# Mutations in a minibinder against a Streptomyces glutamine deamidase domain protein

The target is a toxin glutamine deamidase domain-containing protein from Streptomyces.

Target sequence: MKYGDELADAKQAATGAADAPKDWSDLARSTDHVSEKAIHADSVDAKAAQEFLDDQYPWLKDVNNTGAHGYTNNCSHNVDAVNRNLDGENVSAAPRHQPDHVPPEALGLKDRPKGHYDMVKSYDDIIRDLQSRGEGSRSVVYVSRPNGTAHVFNAVNTSHGVVFLDGQSGTLGALEKNVSSIGHIPYRDGVK

Starting binder sequence: MDPDEEAKQRLTYEEAEEIAEELFNEGVDHAEWVEKDENGEPVYVIRVYGDVELFRELLAALR

Predicted starting complex, target first:
Amino acid sequence: MKYGDELADAKQAATGAADAPKDWSDLARSTDHVSEKAIHADSVDAKAAQEFLDDQYPWLKDVNNTGAHGYTNNCSHNVDAVNRNLDGENVSAAPRHQPDHVPPEALGLKDRPKGHYDMVKSYDDIIRDLQSRGEGSRSVVYVSRPNGTAHVFNAVNTSHGVVFLDGQSGTLGALEKNVSSIGHIPYRDGVK
Amino acid sequence: MDPDEEAKQRLTYEEAEEIAEELFNEGVDHAEWVEKDENGEPVYVIRVYGDVELFRELLAALR
């Protein structure tokens, strides 16, 4: 349905920034280790990150019982809880009962492709892959560290760009430089 | 797409711990999360994606 007159249309366009949904498309900057623009802990200053999360993902701070017993090594359950919150469910992460490693079976994602994480050369590969799958595409990011630990968190391609979310910390995902491997499981295509 | 009405159970912390351990050891795909009841108290939820019979057997053994 069109507006009733041309003045209303011109007024809407002229004041769009003041009355329109926030446009976070220019929030992130490139970094020396991630050249593609994306919203992650290293590409956004802390204050801007918190404003963004409060606006777009106000539930993220409540996903994990951070610091409690069983909730300091439950990254796979946080991946599931973040994914469910992205779908509008109001849930939090379960504690981890046997945290040996993060096999794909521990992710709890109904629609994941069968198989293992797709190993990639860099975070840029993940960003480009999600972009190629369209807006709304999602994946689980996997990293392994030189000390033998691993971590998983969420990535989603949005109208603001690719966003990395870490439910375990309740923050934007950190794209660590000092890792032994990087991989992901793209589990949902978006709209191209 | 096919709504495989997967068994979903609301559990105590202790029930969820035992059942999740067995499901993981048996390689049964499942999800585990926490919801709040009407009083704001945590309820632990497990949902299996297949092998509903094993899930039901595990639950029966605990209760």
């Amino acid at each position: 349905m069109k507006y009733g007159d041309e003045l209303a249309d011109a007024k809407q366009a002229a004041t769009g920034a003041a009355d329109a949904p926030k446009d976070w498309s220019d929030l992130a900057r490139s970094t020396d280790h991630v050249s593609e623009k994306a919203i992650h802990a290293d590409s956004v200053d802390a204050k801007a990150a918190q404003e963004f999360l409060d606006d777009q993902y106000p539930w993220l701070k409540d996903v994990n019982n951070t610091g409690a017993h069983g909730y300091t090594n439950n990254c796979s359950h946080n991946v599931d809880a973040v994914n469910r919150n992205l779908d509008g469910e109001n849930v939090s992460a379960a504690p981890r009962h046997q945290p040996d490693h993060v096999p794909p079976e521990a992710l709890g994602l109904k629609d994941r492709p069968k198989g293992h994480y797709d190993m990639v050369k860099s975070y840029d590969d993940i960003i480009r892959d999600l972009q190629s799958r369209g807006e709304g595409s999602r994946s689980v990011v996997y990293v392994s560290r030189p000390n033998g630990t691993a971590h998983v968190f969420n990535a989603v391609n949005t109208s603001h760009g690719v966003v990395f979310l870490d439910g375990q910390s309740g923050t934007l995902g950190a794209l660590e430089k000092n890792v032994s491997s990087i991989g992901h499981i793209p589990y949902r295509d978006g709209v191209k | 797409m096919d709504p495989d009405e997967e068994a979903k159970q609301r559990l105590t912390y202790e029930e969820a711990e035992e059942i999740a351990e067995e499901l993981f050891n048996e390689g049964v795909d499942h999800a585990e999360w926490v919801e709040k009841d009407e009083n704001g108290e945590p309820v632990y939820v497990i949902r299996v994606y297949g092998d509903v019979e094993l899930f039901r057997e595990l639950l029966a053994a605990l209760r």

Every structure described here, and every gain, loss or lack of change in binding, is computed rather than measured.

## Alanine 16 to histidine and aspartate 29 to glutamate

Binder Ala16, in helix 2, grazes target His97, while Asp29, in a loop, forms a salt bridge with target Arg112. With both mutations, the predicted association is favored over that of the starting binder, and this variant becomes the best design so far.

His16 brushes target Ala94 and Pro95. Glu29 trades the salt bridge for packing against target Pro103 and Glu105, despite the latter's like charge. Several other contacts disappear, and the gain has no clear source.

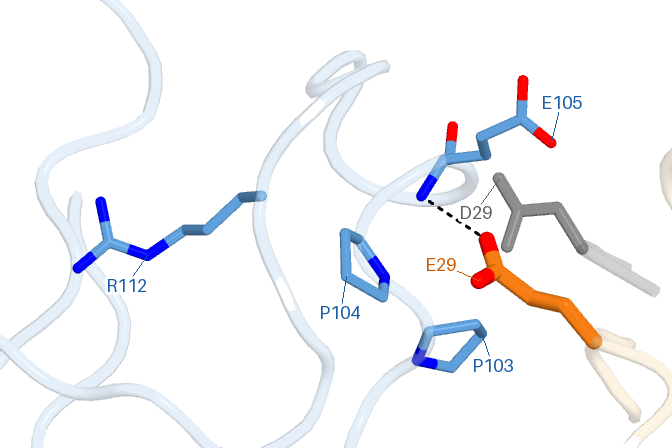
Aspartate 29 to glutamate near target Pro103, Glu105 and Arg112, with the old side chain gray, the new one orange and target residues blue. In every panel, a dashed line is a polar contact in that particular model; the text follows the consensus of the predictions, so the two can differ.

## Phenylalanine 24 to methionine and glutamate 32 to alanine

Binder Phe24, in helix 2, rests against target Gln98 and Asp100, and Glu32, in strand 2, against target His77. The variant's modelled grip neither tightens nor loosens, so it is not kept.

Met24 reaches target Arg96, Pro99, Pro103 and Ala106. Ala32 retains His77 and adds a backbone hydrogen bond to target Asp80. The new contacts may merely compensate for the old.

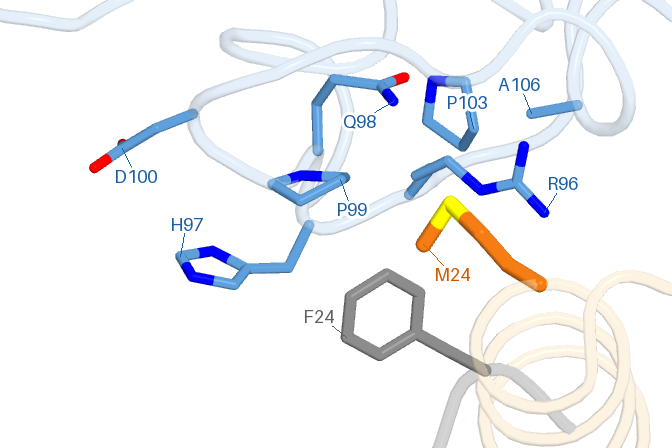
Phenylalanine 24 to methionine beside target Arg96, Gln98, Pro99 and Asp100.

## Glutamate 29 to tyrosine

Binder Glu29 lies against target Pro103 and Glu105. For predicted binding, tyrosine is beneficial, and the variant becomes the best design so far.

Tyr29 packs against target Pro104 and Lys114 and hydrogen bonds to the Lys114 backbone. The gain probably comes from removing charge repulsion and supplying a ring suited to proline and the aliphatic part of lysine.

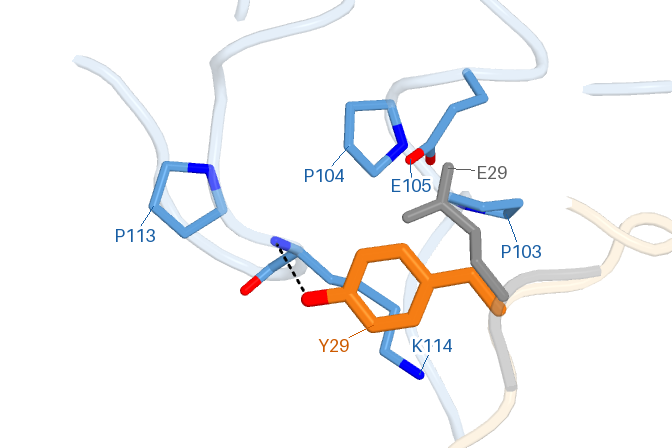
Glutamate 29 to tyrosine near target Pro104, Glu105 and Lys114.

## Glutamate 21 to lysine and histidine 30 to tryptophan

Binder Glu21, in helix 2, lightly touches target Gln98, and His30, in strand 2, grazes target Pro103. The pair is expected to weaken the complex greatly and is discarded.

No reliable binding arrangement emerges. Either the charge reversal or the bulky indole could be responsible.

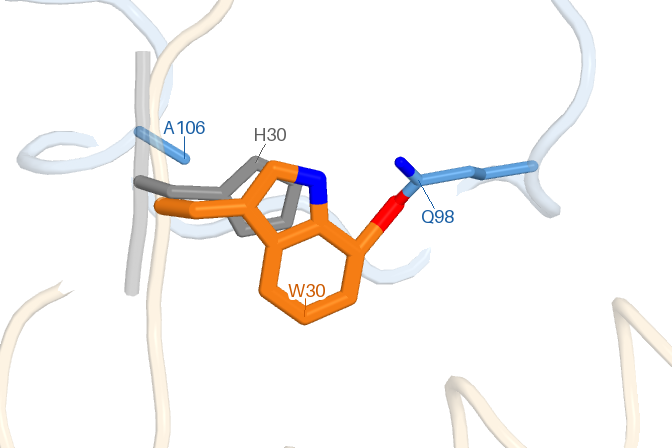
Histidine 30 to tryptophan with target Gln98 and Ala106.

## Tyrosine 13 to arginine and tyrosine 44 to histidine

Binder Tyr13, in helix 2, skims target Pro95 and His97, while Tyr44, in strand 3, sits against Pro95. This variant's computed association is strongly disfavored relative to the best design so far.

Arg13 finds no lasting partner, and His44 scarcely reaches Pro95. Stripping aromatic cover from the proline is a plausible cause. Binder Arg47 also approaches the like-charged target Arg84.

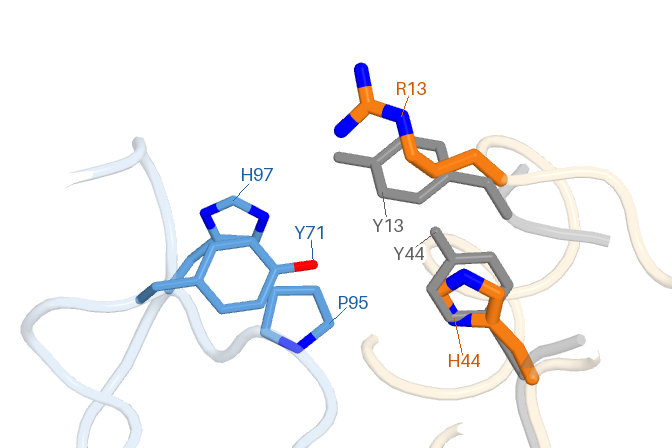
Tyrosine 13 to arginine and tyrosine 44 to histidine around target Pro95 and His97.

## Glutamate 21 to asparagine and glutamate 32 to glutamine

Binder Glu21 grazes target Gln98, and Glu32 leans on target His77. With both acids replaced by amides, the predicted grip loosens.

Asn21 remains marginal, and Gln32 gains a hydrogen bond to His77. However, binder His16 leaves target Pro95, and binder Arg47 again nears target Arg84. Losing negative charge may make that approach harder to tolerate.

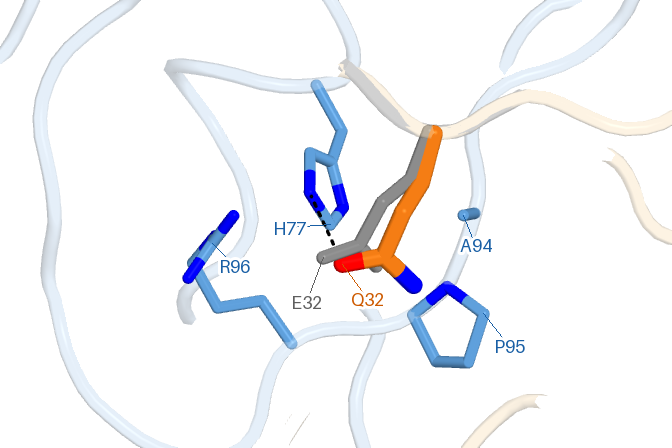
Glutamate 32 to glutamine near target His77 and Arg96.

## Phenylalanine 24 to tyrosine

Binder Phe24 contacts target Gln98 and Asp100. For modelled binding, adding a hydroxyl is inconsequential, and phenylalanine stays.

Tyr24 meets the same residues, suggesting that the shared ring provides the contact.

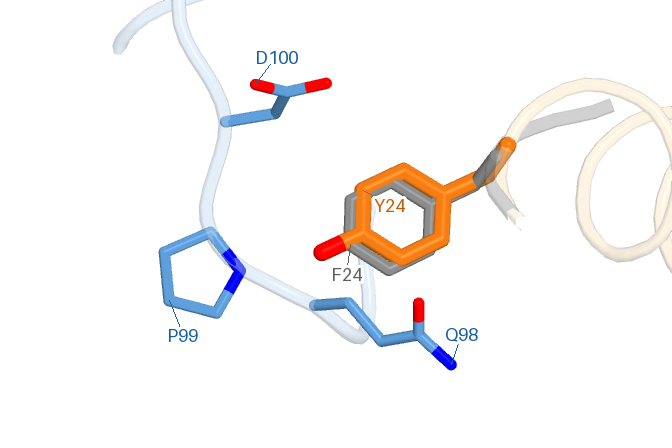
Phenylalanine 24 to tyrosine beside target Gln98, Pro99 and Asp100.

## Alanine 31 to glutamine

Binder Ala31, in strand 2, lightly touches target Asp80, Arg84, Pro103 and Ala106. Glutamine here is expected to weaken the complex.

Gln31 hydrogen bonds to Asp80 and presses against Ala106, while binder Glu32 gains a salt bridge with target Arg96. These additions do not explain the loss, but burying a larger polar group in an enclosed spot may cost more than its bonds repay.

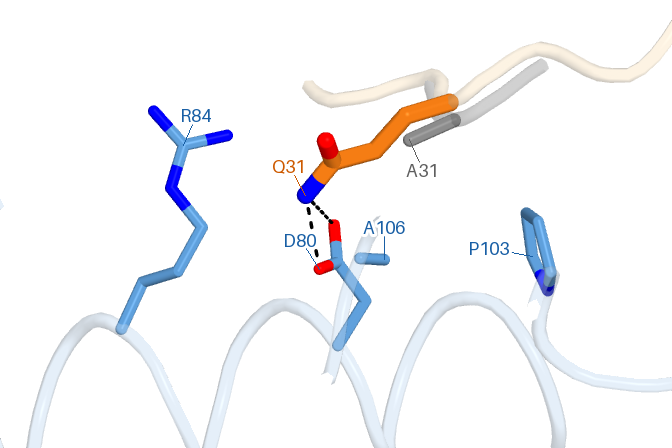
Alanine 31 to glutamine among target Asp80, Arg84, Pro103 and Ala106.

## Glutamate 21 to serine, valine 34 to methionine and glutamate 35 to tyrosine

Binder Glu21 brushes target Gln98. In strand 2, Val34 forms a backbone hydrogen bond with target Ser92 and packs against target Ala94, while Glu35 grazes target Val91. The variant's predicted association is heavily disfavored.

Ser21 loses contact, and Tyr35 only skims target Asn90. Met34 preserves valine's interactions and also reaches target Ala93. Weaker strand preference at 34 or the removal of two acids could contribute, and binder Arg47 again approaches target Arg84.

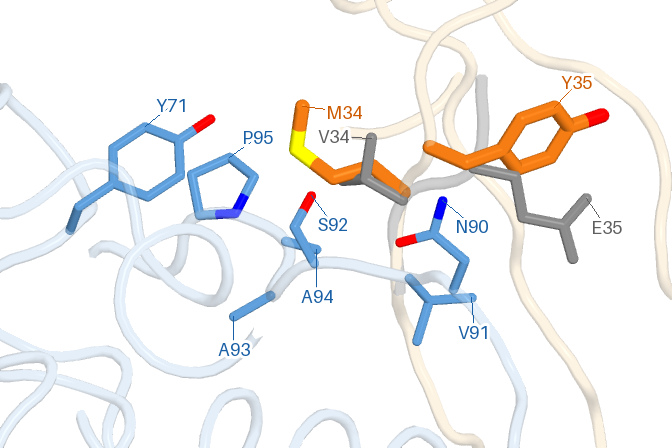
Valine 34 to methionine and glutamate 35 to tyrosine along target Asn90 to Pro95.

## Tyrosine 13 to methionine and phenylalanine 24 to tyrosine

Binder Tyr13 grazes target Pro95 and His97, and Phe24 rests on target Gln98 and Asp100. The variant's computed grip is neither tighter nor looser, and it is set aside.

Met13 has no persistent contact, while Tyr24 retains Asp100. The ring at 13 therefore seems dispensable, which suggests that the earlier loss involved Tyr44 or the introduced arginine.

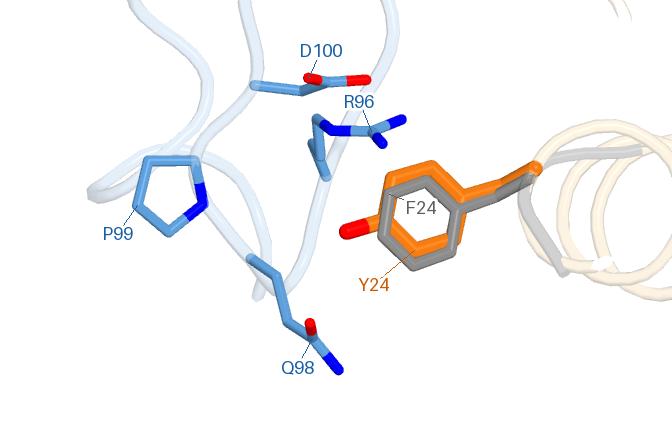
Phenylalanine 24 to tyrosine near target Gln98 and Asp100.

## Phenylalanine 24 to alanine, glutamate 32 to glycine and tyrosine 44 to lysine

Binder Phe24 lies against target Gln98 and Asp100, Glu32 against target His77, and Tyr44 against target Pro95. For predicted binding, the combination is severely harmful.

The binder has no dependable placement on the target. Two rings are lost, and glycine may destabilize strand 2, but these effects cannot be separated.

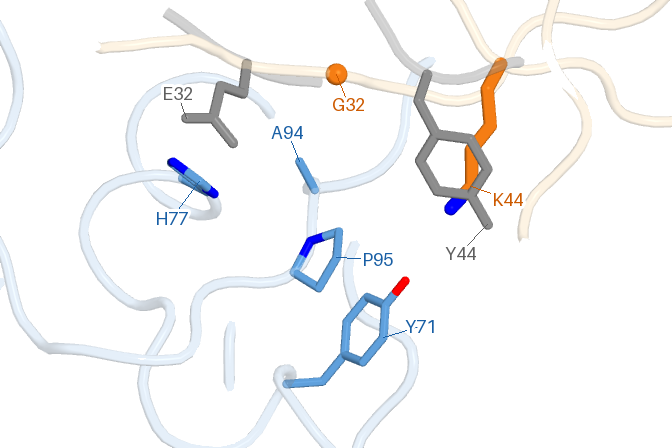
Glutamate 32 to glycine and tyrosine 44 to lysine with target His77 and Pro95.

## Phenylalanine 24 to tyrosine, tryptophan 33 to glutamate and tyrosine 49 to aspartate

Binder Phe24 meets target Gln98 and Asp100. Trp33, in strand 2, covers target Arg84 and Val91, and Tyr49, in a loop, covers target Pro103, Glu105 and Ala106. These mutations are expected to weaken the complex drastically.

The modelled complex is too uncertain to assign contacts. Since Tyr24 alone is neutral, suspicion falls on the two acids, which replace broad rings near acidic parts of the target.

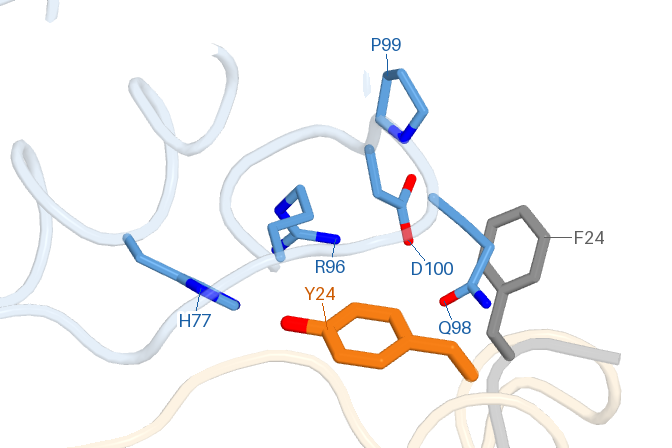
Phenylalanine 24 to tyrosine near target Gln98 and Asp100, with the variant laid onto the earlier design's pose.

## Histidine 16 to serine, valine 28 to alanine and alanine 31 to serine

Binder His16 sits against target Pro95, the loop residue Val28 has no regular partner, and Ala31 grazes target Asp80, Arg84, Pro103 and Ala106. The variant's modelled association is disfavored relative to the best design so far.

Ser16 and Ala28 stay clear of the target. Ser31 hydrogen bonds to target Arg84 and the Gly108 backbone, but binder Val34 and Tyr49 lose target Ala94 and Ala106, respectively. As with glutamine, a polar group at 31 may be unsuitable, although it is not isolated here.

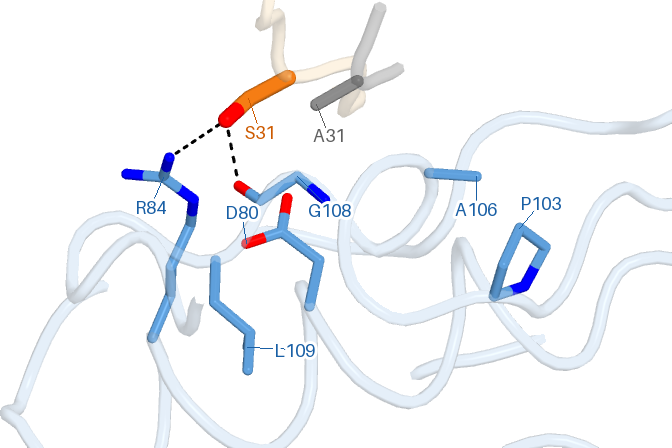
Alanine 31 to serine near target Asp80, Arg84 and Gly108.

## Glutamate 17 to serine

Binder Glu17, in helix 2, just reaches target His97. With serine, the predicted grip neither tightens nor loosens, and glutamate is retained.

Ser17 touches His97 just as lightly, so the carboxylate appears to contribute little.

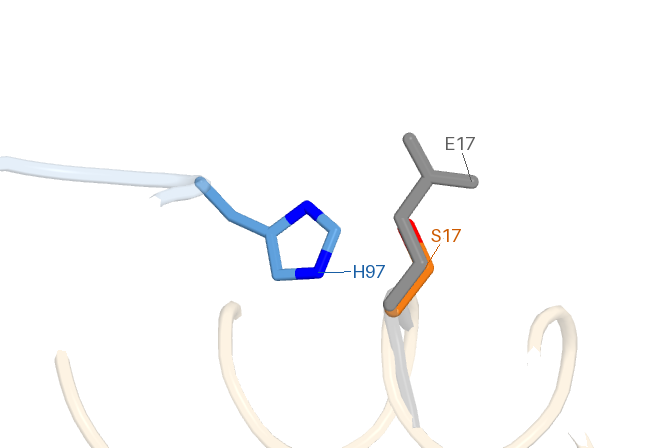
Glutamate 17 to serine beside target His97.

## Glutamate 17 to threonine, glutamate 32 to leucine and tyrosine 49 to asparagine

Binder Glu17 skims target His97, Glu32 contacts target His77, and Tyr49 lies across target Pro103, Glu105 and Ala106. For computed binding, these mutations are harmful.

Thr17 settles against His97 and Leu32 moves to target Ala94, but Asn49 only grazes Glu105. Losing the tyrosine's broad surface is a likely contributor.

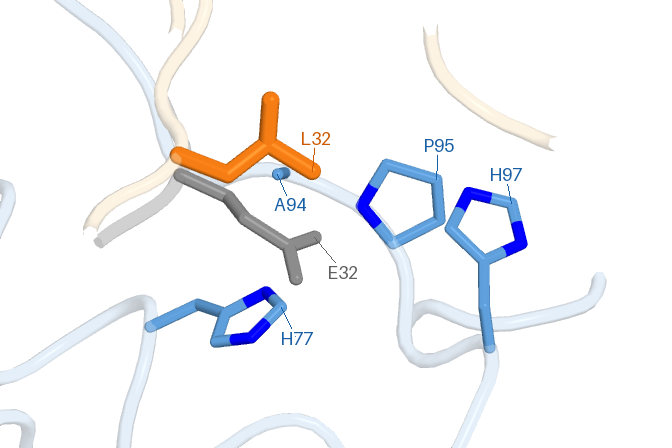
Glutamate 32 to leucine near target His77, Ala94 and His97.

## Tyrosine 13 to serine and tryptophan 33 to glutamate

Binder Tyr13 brushes target Pro95 and His97, while Trp33 packs against target Arg84 and Val91. The pair is expected to weaken the complex substantially.

Ser13 makes no lasting contact. Glu33 forms a salt bridge with Arg84, but loses Val91 and sits near the negative target Asp80. Because position 13 tolerates methionine, tryptophan is probably the greater loss: an indole can cover both arginine and valine, which a carboxylate cannot.

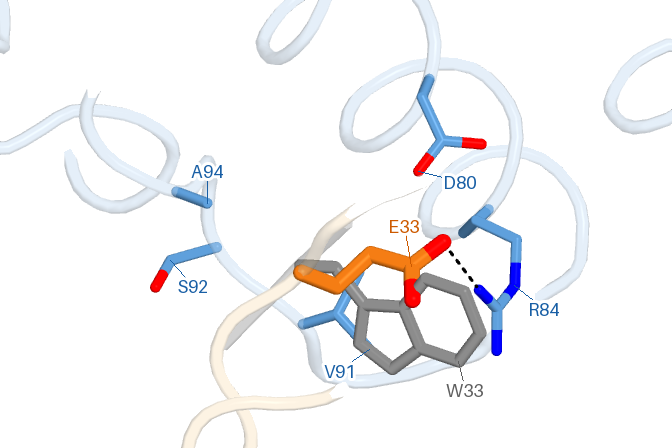
Tryptophan 33 to glutamate among target Asp80, Arg84 and Val91.

## Glutamate 15 to glutamine and valine 52 to proline

Neither binder Glu15, in helix 2, nor Val52, in helix 3, consistently touches the target. The variant's predicted association is on par with the best design so far, which stands.

Both replacements also remain off the interface, probably explaining the tolerance.

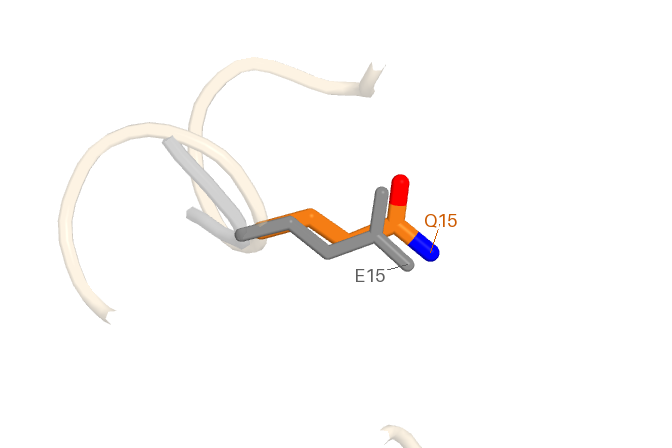
Glutamate 15 to glutamine, with no target residue close enough to be drawn.

## Histidine 16 to serine, phenylalanine 24 to tyrosine and histidine 30 to tyrosine

Binder His16 rests on target Pro95, Phe24 lies against target Gln98 and Asp100, and His30 grazes target Pro103. The variant's modelled grip tightens, and all three mutations are kept.

Ser16 brushes target His97, Tyr24 keeps its partners, and Tyr30 lightly touches Gln98, Asp100 and Pro103. Binder Ala20 now packs against His97, and binder Glu32 leaves target His77 to contact target Ala94 and hydrogen bond to His97. A closer fit around His97 may explain the gain, though no single mutation can be credited.

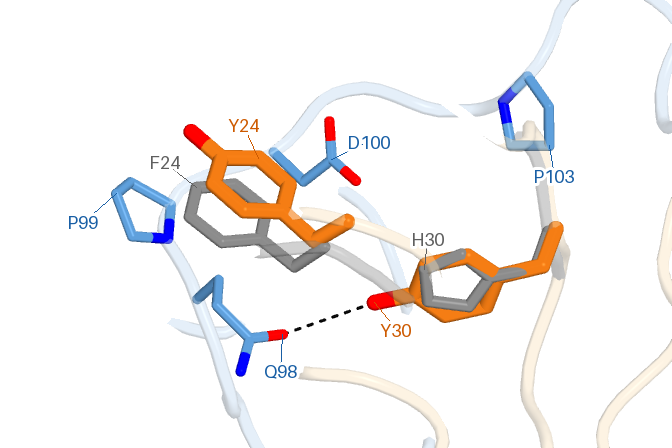
Phenylalanine 24 to tyrosine and histidine 30 to tyrosine near target Gln98, Asp100 and Pro103.

## The final design

This last variant is the best overall, with a confidently modelled interface and far better predicted binding than the starting binder. It carries Ser16, Tyr24, Tyr29 and Tyr30.

Final binder sequence: MDPDEEAKQRLTYEESEEIAEELYNEGVYYAEWVEKDENGEPVYVIRVYGDVELFRELLAALR

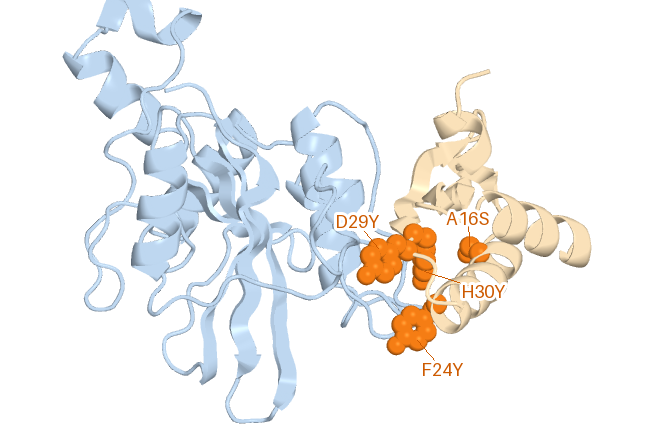
The whole final complex, with the target pale blue, the binder pale orange and side chains that differ from the start as orange spheres.

## What the target wants from a binder

The predictions favor aromatic side chains over the target's prolines and neighboring residues. Binder Tyr29, against target Pro103, Pro104 and Lys114, is the only gain traced to a single mutation. Variants with several mutations also support keeping binder Trp33 on target Arg84 and Val91, Tyr44 on target Pro95, and Tyr49 on target Pro103, Glu105 and Ala106.

Between these rings, the favored arrangement has binder Val34 bonded backbone to backbone with target Ser92, Ala20 and Glu32 against target His97, and a small, nonpolar Ala31. Binder position 24 accepts either phenylalanine or tyrosine, and positions 13 and 17 allow some variation.

The predictions argue against polar side chains at binder position 31 and against exchanging the rings at 33, 44 and 49 for charged or smaller polar groups, even when a salt bridge results. Every variant replacing binder Glu21 also fares worse, though none changes it alone. Finally, the close approach of binder Arg47 to target Arg84 recurs only in variants with weaker predicted binding, making it worth avoiding, although it may be a symptom rather than a cause.